Student: A loop arginine stands out among the charged side chains of this site. The target is a phage tail assembly protein from Sphingomonadaceae, possibly just one domain, and the binder is an antibody Fv.

Target: MTDATVTLDEPIVRGEQKISTLGLRRPKSGELRGLSMIDLVQLKVDAVHELLPRITVPPLIMAEVHDLSPADMFKLSTEIAGFFLPKESAASPNA

Starting Fv: VH: EVQLQESGPSLVKPSQTLSLTCSVTGDSISYYLWSWIRKFPGNKLEYMGYIYSDGSTYYHPSLKSRISITRDTSKNQYYLQLNSVTTEDTATYYCARNIDPYWGQGTSVTVSS VL: DIVLTQSPATLSVTPGDSVSLSCRASQSVSTSLHWYQQKSHESPRLLIKYASQSASGIPSRFSGSGSGTDFTLSINSVETEDFGMYFCQQSFYEPLTFGGGTKLEIK

Structure prediction before any mutation:
């Protein structure tokens, strides 16, 4: 089950497989233990690196996370930051 | 409050299949990463494999031809099946969650004639 | 597979001593190295995650350091409850692997 999808500029290669699209699952708060929520919202690379193996579909290993391009890292980081938005703010009219 | 408990036979004959169940309470196995780990005589630990939140699996390459890890989300259980066991598979088997880890108490399995 | 070599295999100490346990990886695992304690008849307990971050509820006398290939678990002023096995574990590459362990025992 995924809550967001990211198309990678540089696919991840696993032998014969290429992973061009990653799903992201919205974490439960217990899955954030040991991470700073402020760091995640501020796109801190270390925090995003630690979270990505926990929530990616298919699951990434840390070595693959470290090899992500800067552009792909940014896409994933911003999706993660978006998970911290309250649903009520998303439903608010912009009038 | 998260608890994991292994269950299954304590004795298996060579060439048979070892089947273990991990029963999880206090959280859903649809989240996190859930593993089987074994501790051999002599205190050597080995990650056997994992089942991910999307149901996909990873298996240790040395076991890939004979291991299967599955789950039943409605029962909040996941399972180990290890085919064609030998005496070298004698170990204590643990189930564990990888994030903020919780471990089962372990179940001792002896493979002998 | 990443081999983690722990030394010494056994460490005999008196309560109150300070000790250091070593874990060396066969190739860099960055900071994805974790430390577990396992006492007799108990399941492993996470002490340190990502080389140096204390796990929830772990006494401050436990600390970790290192990156790449060389890692250390330090126990400042060992208490009687600390005796048991200590394992390092890496999560940078699959398969995830454990070290062979260090037994901490009373002198």
């Amino acid at each position: 089950m995924t809550d967001a999808t990211v198309t990678l500029d540089e696919p991840i290669v696993r032998g014969e497989q290429k992973i061009s699209t990653l799903g992201l699952r919205r974490p439960k708060s217990g899955e954030l233990r040991g991470l700073s929520m402020i760091d995640l919202v501020q796109l801190k690379v270390d925090a995003v690196h630690e979270l990505l193996p926990r929530i990616t579909v298919p699951p990434l290993i840390m070595a693959e996370v470290h090899d992500l391009s800067p552009a792909d890292m940014f896409k994933l980081s911003t999706e993660i930051a978006g998970f911290f938005l309250p649903k009520e703010s998303a439903a608010s009219p912009n009038a | 409050e998260v608890q994991l408990q292994e269950s299954g036979p304590s004795l298996v004959k060579p060439s048979q299949t070892l089947s273990l169940t991990c029963s999880v309470t206090g959280d859903s196995i649809s989240y996190y990463l859930w593993s089987w780990i074994r501790k051999f005589p002599g205190n050597k630990l080995e990650y056997m494999g994992y089942i991910y939140s999307d149901g996909s699996t990873y298996y240790h390459p040395s076991l890939k031809s004979r291991i299967s890890i599955t789950r039943d989300t409605s029962k909040n259980q996941y399972y180990l099946q290890l085919n064609s066991v030998t005496t070298e598979d004698t170990a204590t088997y643990y189930c564990a969650r990888n994030i903020d880890p919780y471990w089962g108490q372990g179940t001792s399995v002896t493979v002998s004639s | 597979d990443i081999v983690l070599t722990q030394s010494p295999a056994t460490l005999s100490v008196t309560p109150g001593d300070s000790v250091s346990l070593s874990c060396r990886a066969s190739q860099s695992v960055s900071t994805s190295l974790h430390w577990y304690q396992q006492k007799s008849h108990e399941s492993p307990r996470l002490l340190i995650k990502y080389a140096s971050q204390s796990a929830s509820g772990i006494p401050s006398r436990f600390s970790g350091s290192g990156s790449g290939t060389d890692f250390t678990l330090s126990i400042n002023s060992v208490e009687t409850e600390d005796f048991g096995m200590y394992f390092c574990q890496q999560s940078f590459y699959e398969p995830l692997t454990f070290g062979g362990g260090t037994k901490l025992e009373i002198k």

Where does that arginine fit in?

Tutor: It is Arg33, and it starts in a salt bridge with H:Asp100. H: and L: mark the binder's heavy and light chains, each numbered sequentially, and target residues have no prefix. Every structure and binding effect we discuss is predicted by computation, not measured.

Student: What does L:Tyr93Arg do, in CDR-L3?

Tutor: It underperforms the starting design badly in silico. The tyrosine rests on Ala63 in a target helix, while the mutant has no reliable placement. That small nonpolar patch probably prefers a ring to a flexible, charged side chain.

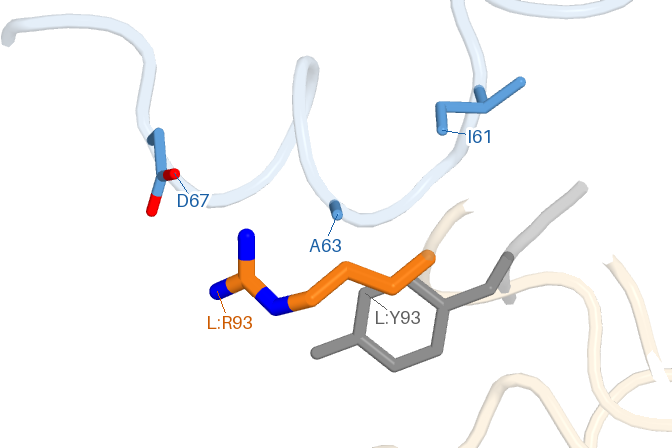
L:Tyr93Arg near Ile61, Ala63 and Asp67, with the old side chain gray, the new one orange and the target blue. Only one of the repeated predictions is pictured each time, with dashes for its possible hydrogen bonds; a bond that most other predictions lack is treated as absent in the text.

Student: And H:Tyr31Glu, in CDR-H1?

Tutor: It scores above the start and becomes the current lead. The tyrosine touches Lys28 and Glu31, whereas the glutamate keeps only Lys28. Shedding a bulky ring or putting an acid near the lysine may help, but no salt bridge appears, and the contacts leave the reason open.

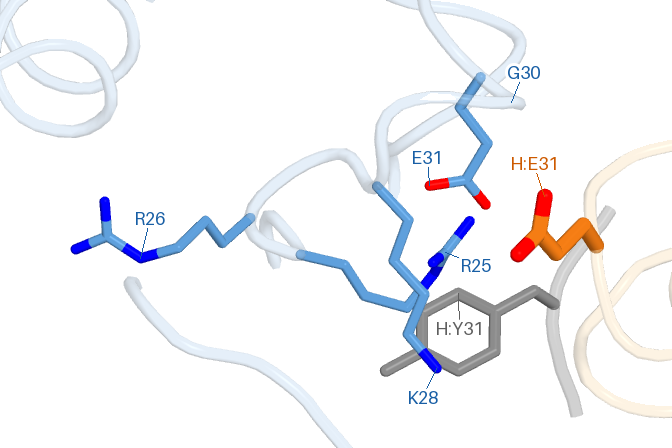
H:Tyr31Glu with Arg25, Lys28 and Glu31.

Student: How about H:Asp100Gln + L:Ser30Thr + L:Tyr50Arg?

Tutor: That mutant is far less likely to bind than the current lead, by the model. In the lead, H:Asp100 lies against Arg33, L:Tyr50 against Glu50, and L:Ser30 grazes His66. The mutant's pose is too uncertain to read. Losing an acid or a ring could hurt, but the substitutions cannot be separated.

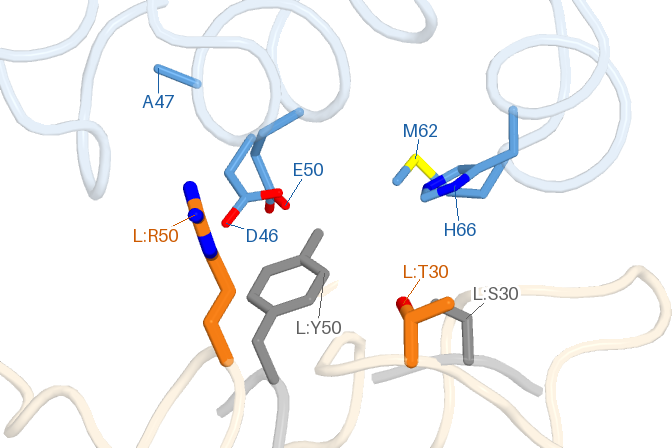
L:Tyr50Arg and L:Ser30Thr with Glu50, Met62 and His66.

Student: What about H:Ile99Asn, in CDR-H3?

Tutor: It scores far below the current lead. The isoleucine nestles against Arg33 and Arg54, and with asparagine no dependable pose emerges. Arginines have hydrocarbon stems, which a short polar amide presumably covers poorly.

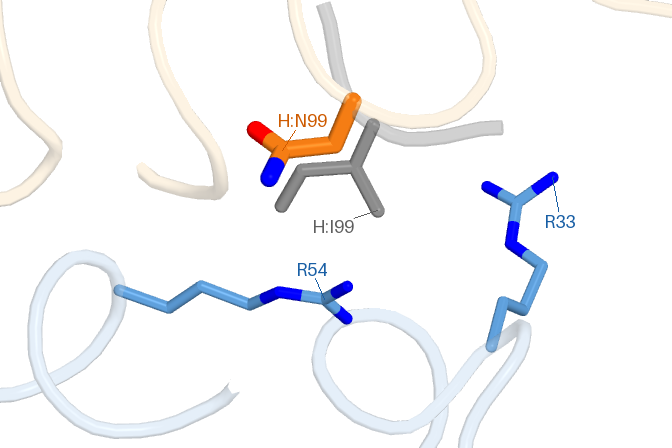
H:Ile99Asn with Arg33 and Arg54.

Student: What happens with L:Tyr50Trp, in CDR-L2?

Tutor: In silico, it underperforms the current lead by a wide margin. Tyrosine leans on Glu50, but the tryptophan mutant cannot be placed with confidence. The larger ring may be hard to accommodate in this particular background.

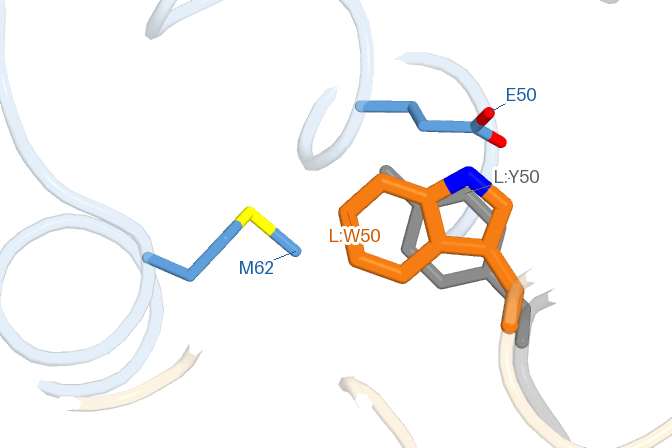
L:Tyr50Trp, laid onto the earlier design's pose, with Glu50 and Met62.

Student: And H:Glu31Ala + H:Arg97Trp + H:Ile99Tyr?

Tutor: It scores about level with the current lead, which stays. H:Ala31 still touches Lys28. H:Trp97 keeps the contact with Arg33 without the like charge, while H:Tyr99 keeps Arg54 but lets go of Arg33. Elsewhere, H:Tyr102 gains a hydrogen bond to Arg33. Gains and losses may cancel.

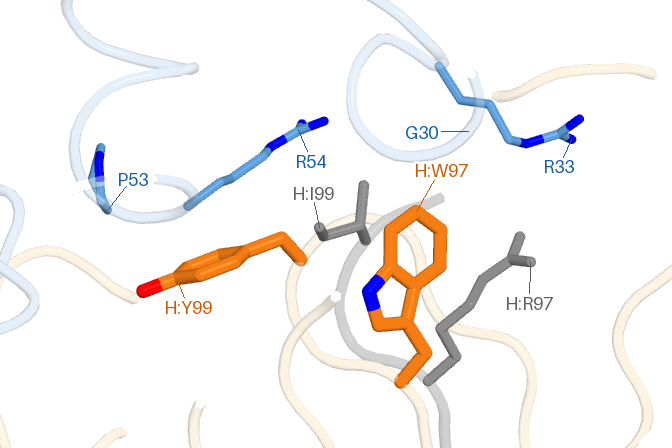
H:Ile99Tyr and H:Arg97Trp with Arg33, Pro53 and Arg54.

Student: How does L:Gln53Arg + L:Tyr93Trp fare?

Tutor: By the model it is more likely to bind, so both substitutions enter the current lead. L:Gln53 in CDR-L2 has no lasting contact, whereas the longer, positive arginine forms a salt bridge with Glu50. L:Trp93 keeps a ring on Ala63. The new charge pair is a plausible cause, though neither substitution is tested alone.

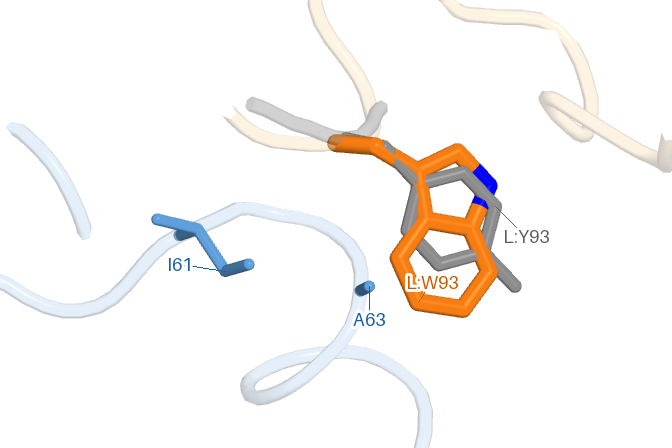
L:Tyr93Trp with Ile61 and Ala63.

Student: What of L:Tyr50His + L:Phe92Asn + L:Trp93Tyr?

Tutor: It falls far below the current lead, with no trustworthy pose. In the lead, L:Tyr50 meets Glu50, L:Trp93 meets Ala63, and L:Phe92 covers Met62, Ala63 and His66 while hydrogen bonding to Ala63, backbone to backbone. Tyrosine has served at L:93 before, so I suspect the other substitutions, especially the loss of phenylalanine's nonpolar face.

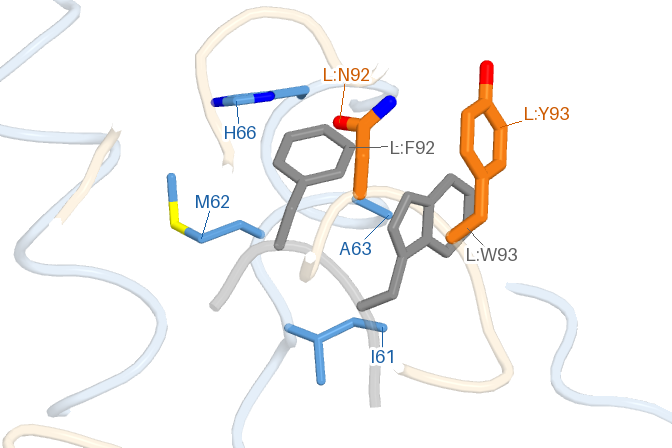
L:Phe92Asn and L:Trp93Tyr with Ile61, Met62, Ala63 and His66.

Student: And H:Arg97Trp + L:Glu94Asn?

Tutor: It is about as likely to bind as the current lead, by the model, and is not kept. Tryptophan removes the positive charge beside Arg33 but only brushes that residue, and asparagine loosens the contact L:Glu94 makes with Ile61. Less repulsion may offset less packing.

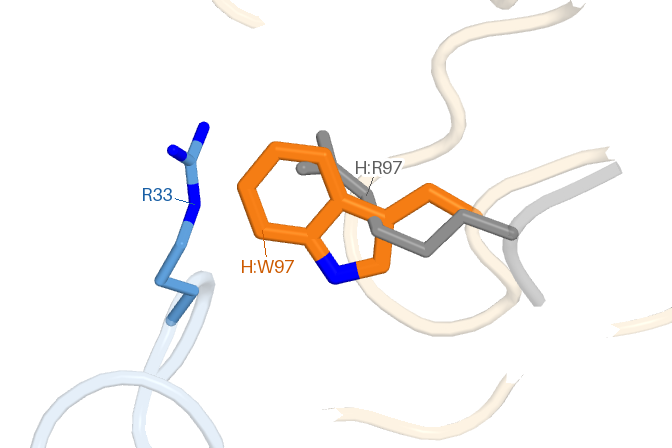
H:Arg97Trp with Arg33.

Student: What does H:Tyr32Asp + H:Asp100Glu + L:Tyr50Trp do?

Tutor: It greatly outperforms the current lead in silico and replaces it. In CDR-H1, H:Asp32 keeps the tyrosine's contact with Gly30 and adds a salt bridge to Arg33. H:Glu100 gives up the aspartate's bridge to Arg33, but lies against both Arg33 and Gly34. L:Trp50 stays on Glu50, now with a hydrogen bond, and reaches Met62. H:Glu31 also gains a hydrogen bond to Ser29 and backbone bonds to Gly30 and Glu31.

Student: Isn't that the same tryptophan as before?

Tutor: Yes, but four other positions now differ, so its effect appears to depend on context. A small acid at H:32 may let CDR-H1 settle against the start of the target helix, though no single substitution can take the credit.

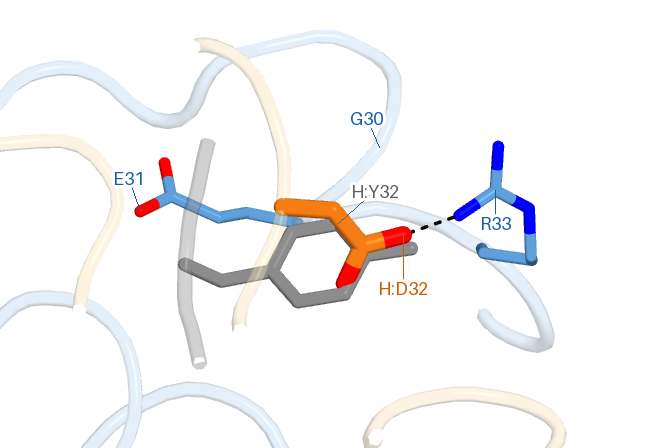
H:Tyr32Asp with Gly30, Glu31 and Arg33.

Student: How about H:Leu33Ala + L:Glu94Pro?

Tutor: This pair scores well below the current lead. H:Leu33 skims Glu31 and Arg54, and alanine loses that touch. Proline keeps the contact with Ile61, which L:Trp93 now joins, but H:Glu31 and H:Asp32 lose their hold on Gly30. The leucine may support CDR-H1, or the rigid proline may alter the fit.

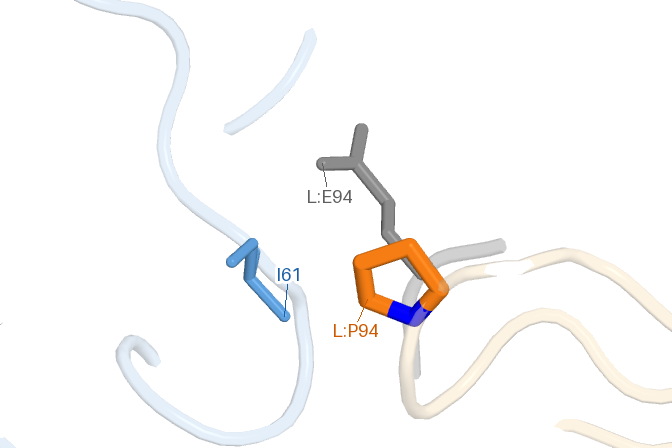
L:Glu94Pro with Ile61.

Student: And H:Ser30Ala + H:Arg97Gln?

Tutor: The model makes it much less likely to bind than the current lead. The serine's faint contact with Lys28 disappears, glutamine hardly reaches Arg33 where the arginine lay against it, and H:Glu100 loses Gly34. Removing the like charge is evidently no guarantee of a gain. Tryptophan was tolerated at H:97, so bulk there may matter.

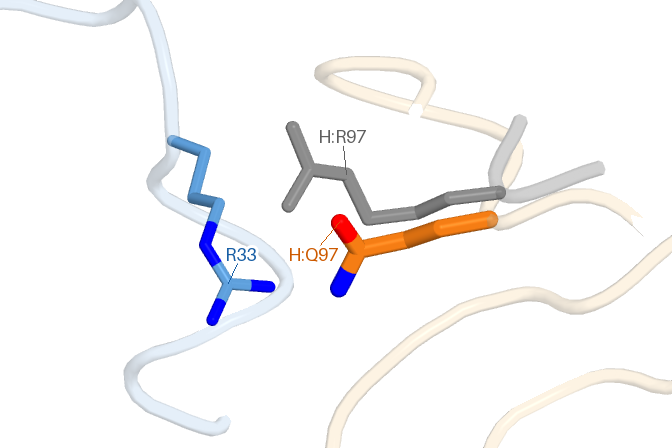
H:Arg97Gln with Arg33.

Student: What about L:Ser30Ala, in CDR-L1?

Tutor: It roughly ties with the current lead, which is unchanged. Serine and alanine both just graze His66, so the hydroxyl seems to contribute little.

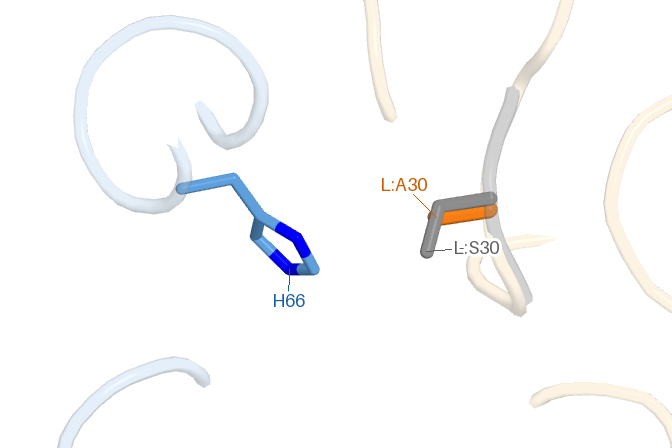
L:Ser30Ala with His66.

Student: How does H:Tyr52Ser + H:Asp54Leu + L:Phe92Tyr compare?

Tutor: It underperforms the current lead heavily in silico. In CDR-H2, serine loses the ring's contact with Pro59, and leucine touches Arg25 but cannot make the aspartate's salt bridge. The CDR-H1 contacts with Gly30 also go. L:Tyr92 preserves the phenylalanine's contacts, which points toward the heavy-chain substitutions.

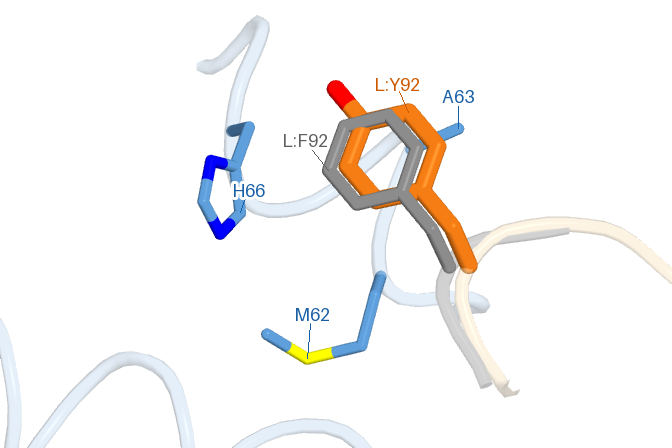
L:Phe92Tyr with Met62, Ala63 and His66.

Student: And H:Ser30Asn?

Tutor: Its score is much the same as the current lead's, so serine stays. A glancing contact with Lys28 becomes a hydrogen bond involving the backbone, yet this brings no clear predicted benefit.

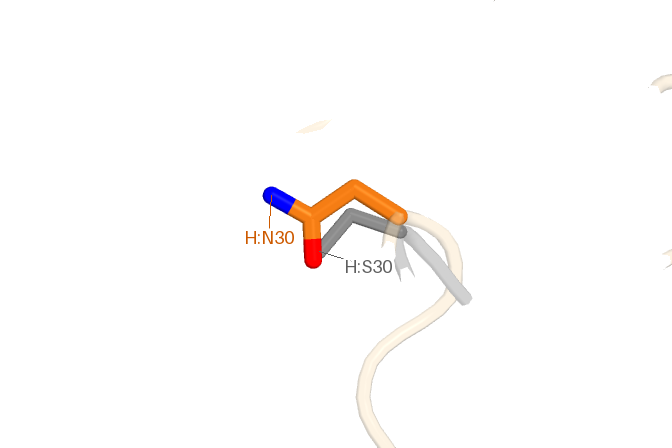
H:Ser30Asn, with no target residue close enough to be drawn.

Student: What happens with H:Glu31Gly + H:Arg97Lys + L:Phe92Leu?

Tutor: It scores far below the current lead and has no credible pose. The original residues engage Lys28 through Glu31, Arg33, and the Met62 to His66 patch, respectively. Glycine may loosen CDR-H1, while lysine and leucine lack the flat faces of the side chains they replace. Any of these could contribute.

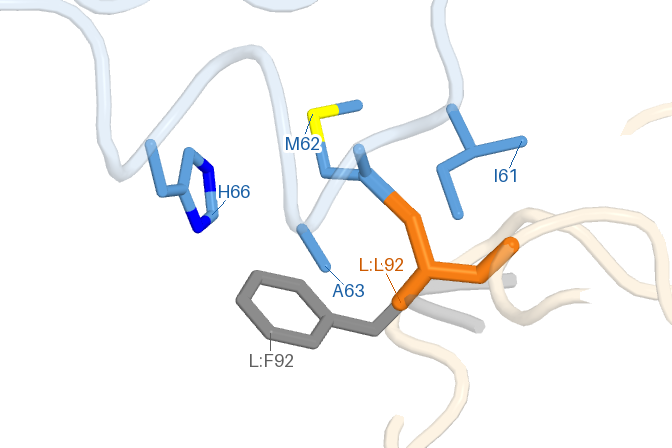
L:Phe92Leu with Ile61, Met62, Ala63 and His66.

Student: And H:Asp54Glu + H:Ile99Trp + H:Glu100Ile?

Tutor: By the model, it is far less likely to bind than the current lead, and the pose moves. H:Glu54 loses the Arg25 salt bridge despite keeping the charge, and only skims Val57 and Pro59. H:Trp99 meets Pro53 instead of Glu31, Arg33 and Arg54, and H:Ile100 leaves Arg33 and Gly34 without finding a partner. CDR-H1 loses Ser29 and Gly30. The bulky tryptophan may force the shift, but it is not tested alone.

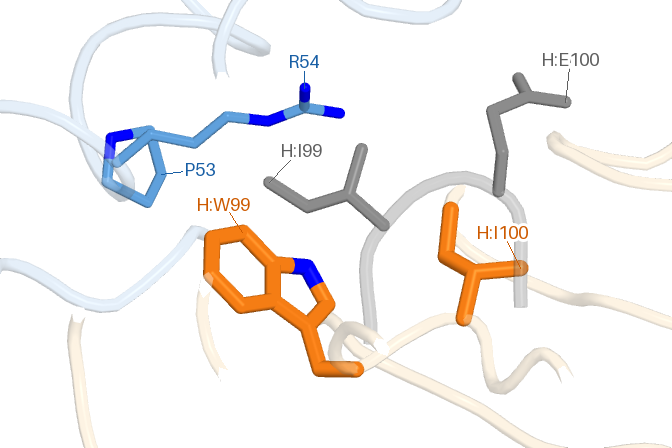
H:Ile99Trp and H:Glu100Ile with Pro53 and Arg54, the old binder laid onto the new pose.

Student: Which design is best overall?

Tutor: The one carrying H:Tyr31Glu + H:Tyr32Asp + H:Asp100Glu + L:Tyr50Trp + L:Gln53Arg + L:Tyr93Trp. It scores far above the start, with a confidently predicted interface.

Final Fv: VH: EVQLQESGPSLVKPSQTLSLTCSVTGDSISEDLWSWIRKFPGNKLEYMGYIYSDGSTYYHPSLKSRISITRDTSKNQYYLQLNSVTTEDTATYYCARNIEPYWGQGTSVTVSS VL: DIVLTQSPATLSVTPGDSVSLSCRASQSVSTSLHWYQQKSHESPRLLIKWASRSASGIPSRFSGSGSGTDFTLSINSVETEDFGMYFCQQSFWEPLTFGGGTKLEIK

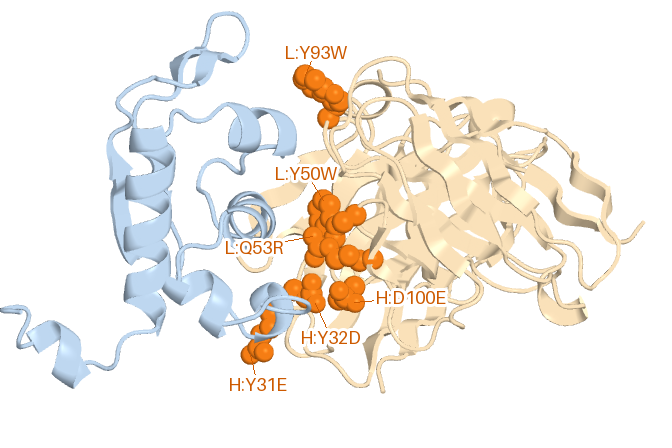
The whole final complex, with the target pale blue, the binder pale orange and side chains that differ from the start as orange spheres.

Student: So what does this target want from a binder?

Tutor: The predictions favor acids around its exposed arginines: H:Asp27 and H:Asp32 bridging to Arg33, H:Glu100 alongside, and H:Asp54 bridging to Arg25. They favor H:Glu31 bonding to the stretch from Ser29 to Glu31, the nonpolar H:Ile99 against Arg33 and Arg54, and the ring of H:Tyr52 on Pro59.

On the light chain, they favor a positive L:Arg53 opposite Glu50, and aromatic residues at L:92 and L:93 over Met62, Ala63 and His66. Tryptophan suits L:50 in the final setting, though not in the earlier one. H:30 and L:30 each tolerate a conservative change.

The predictions argue against arginine at L:93 and asparagine at H:99. Less certainly, since these substitutions come in groups, they discourage removing the acids at H:54 and H:100, dropping the rings at H:52 and L:92, putting glutamine or lysine at H:97, or disturbing the fit of CDR-H1 against Gly30.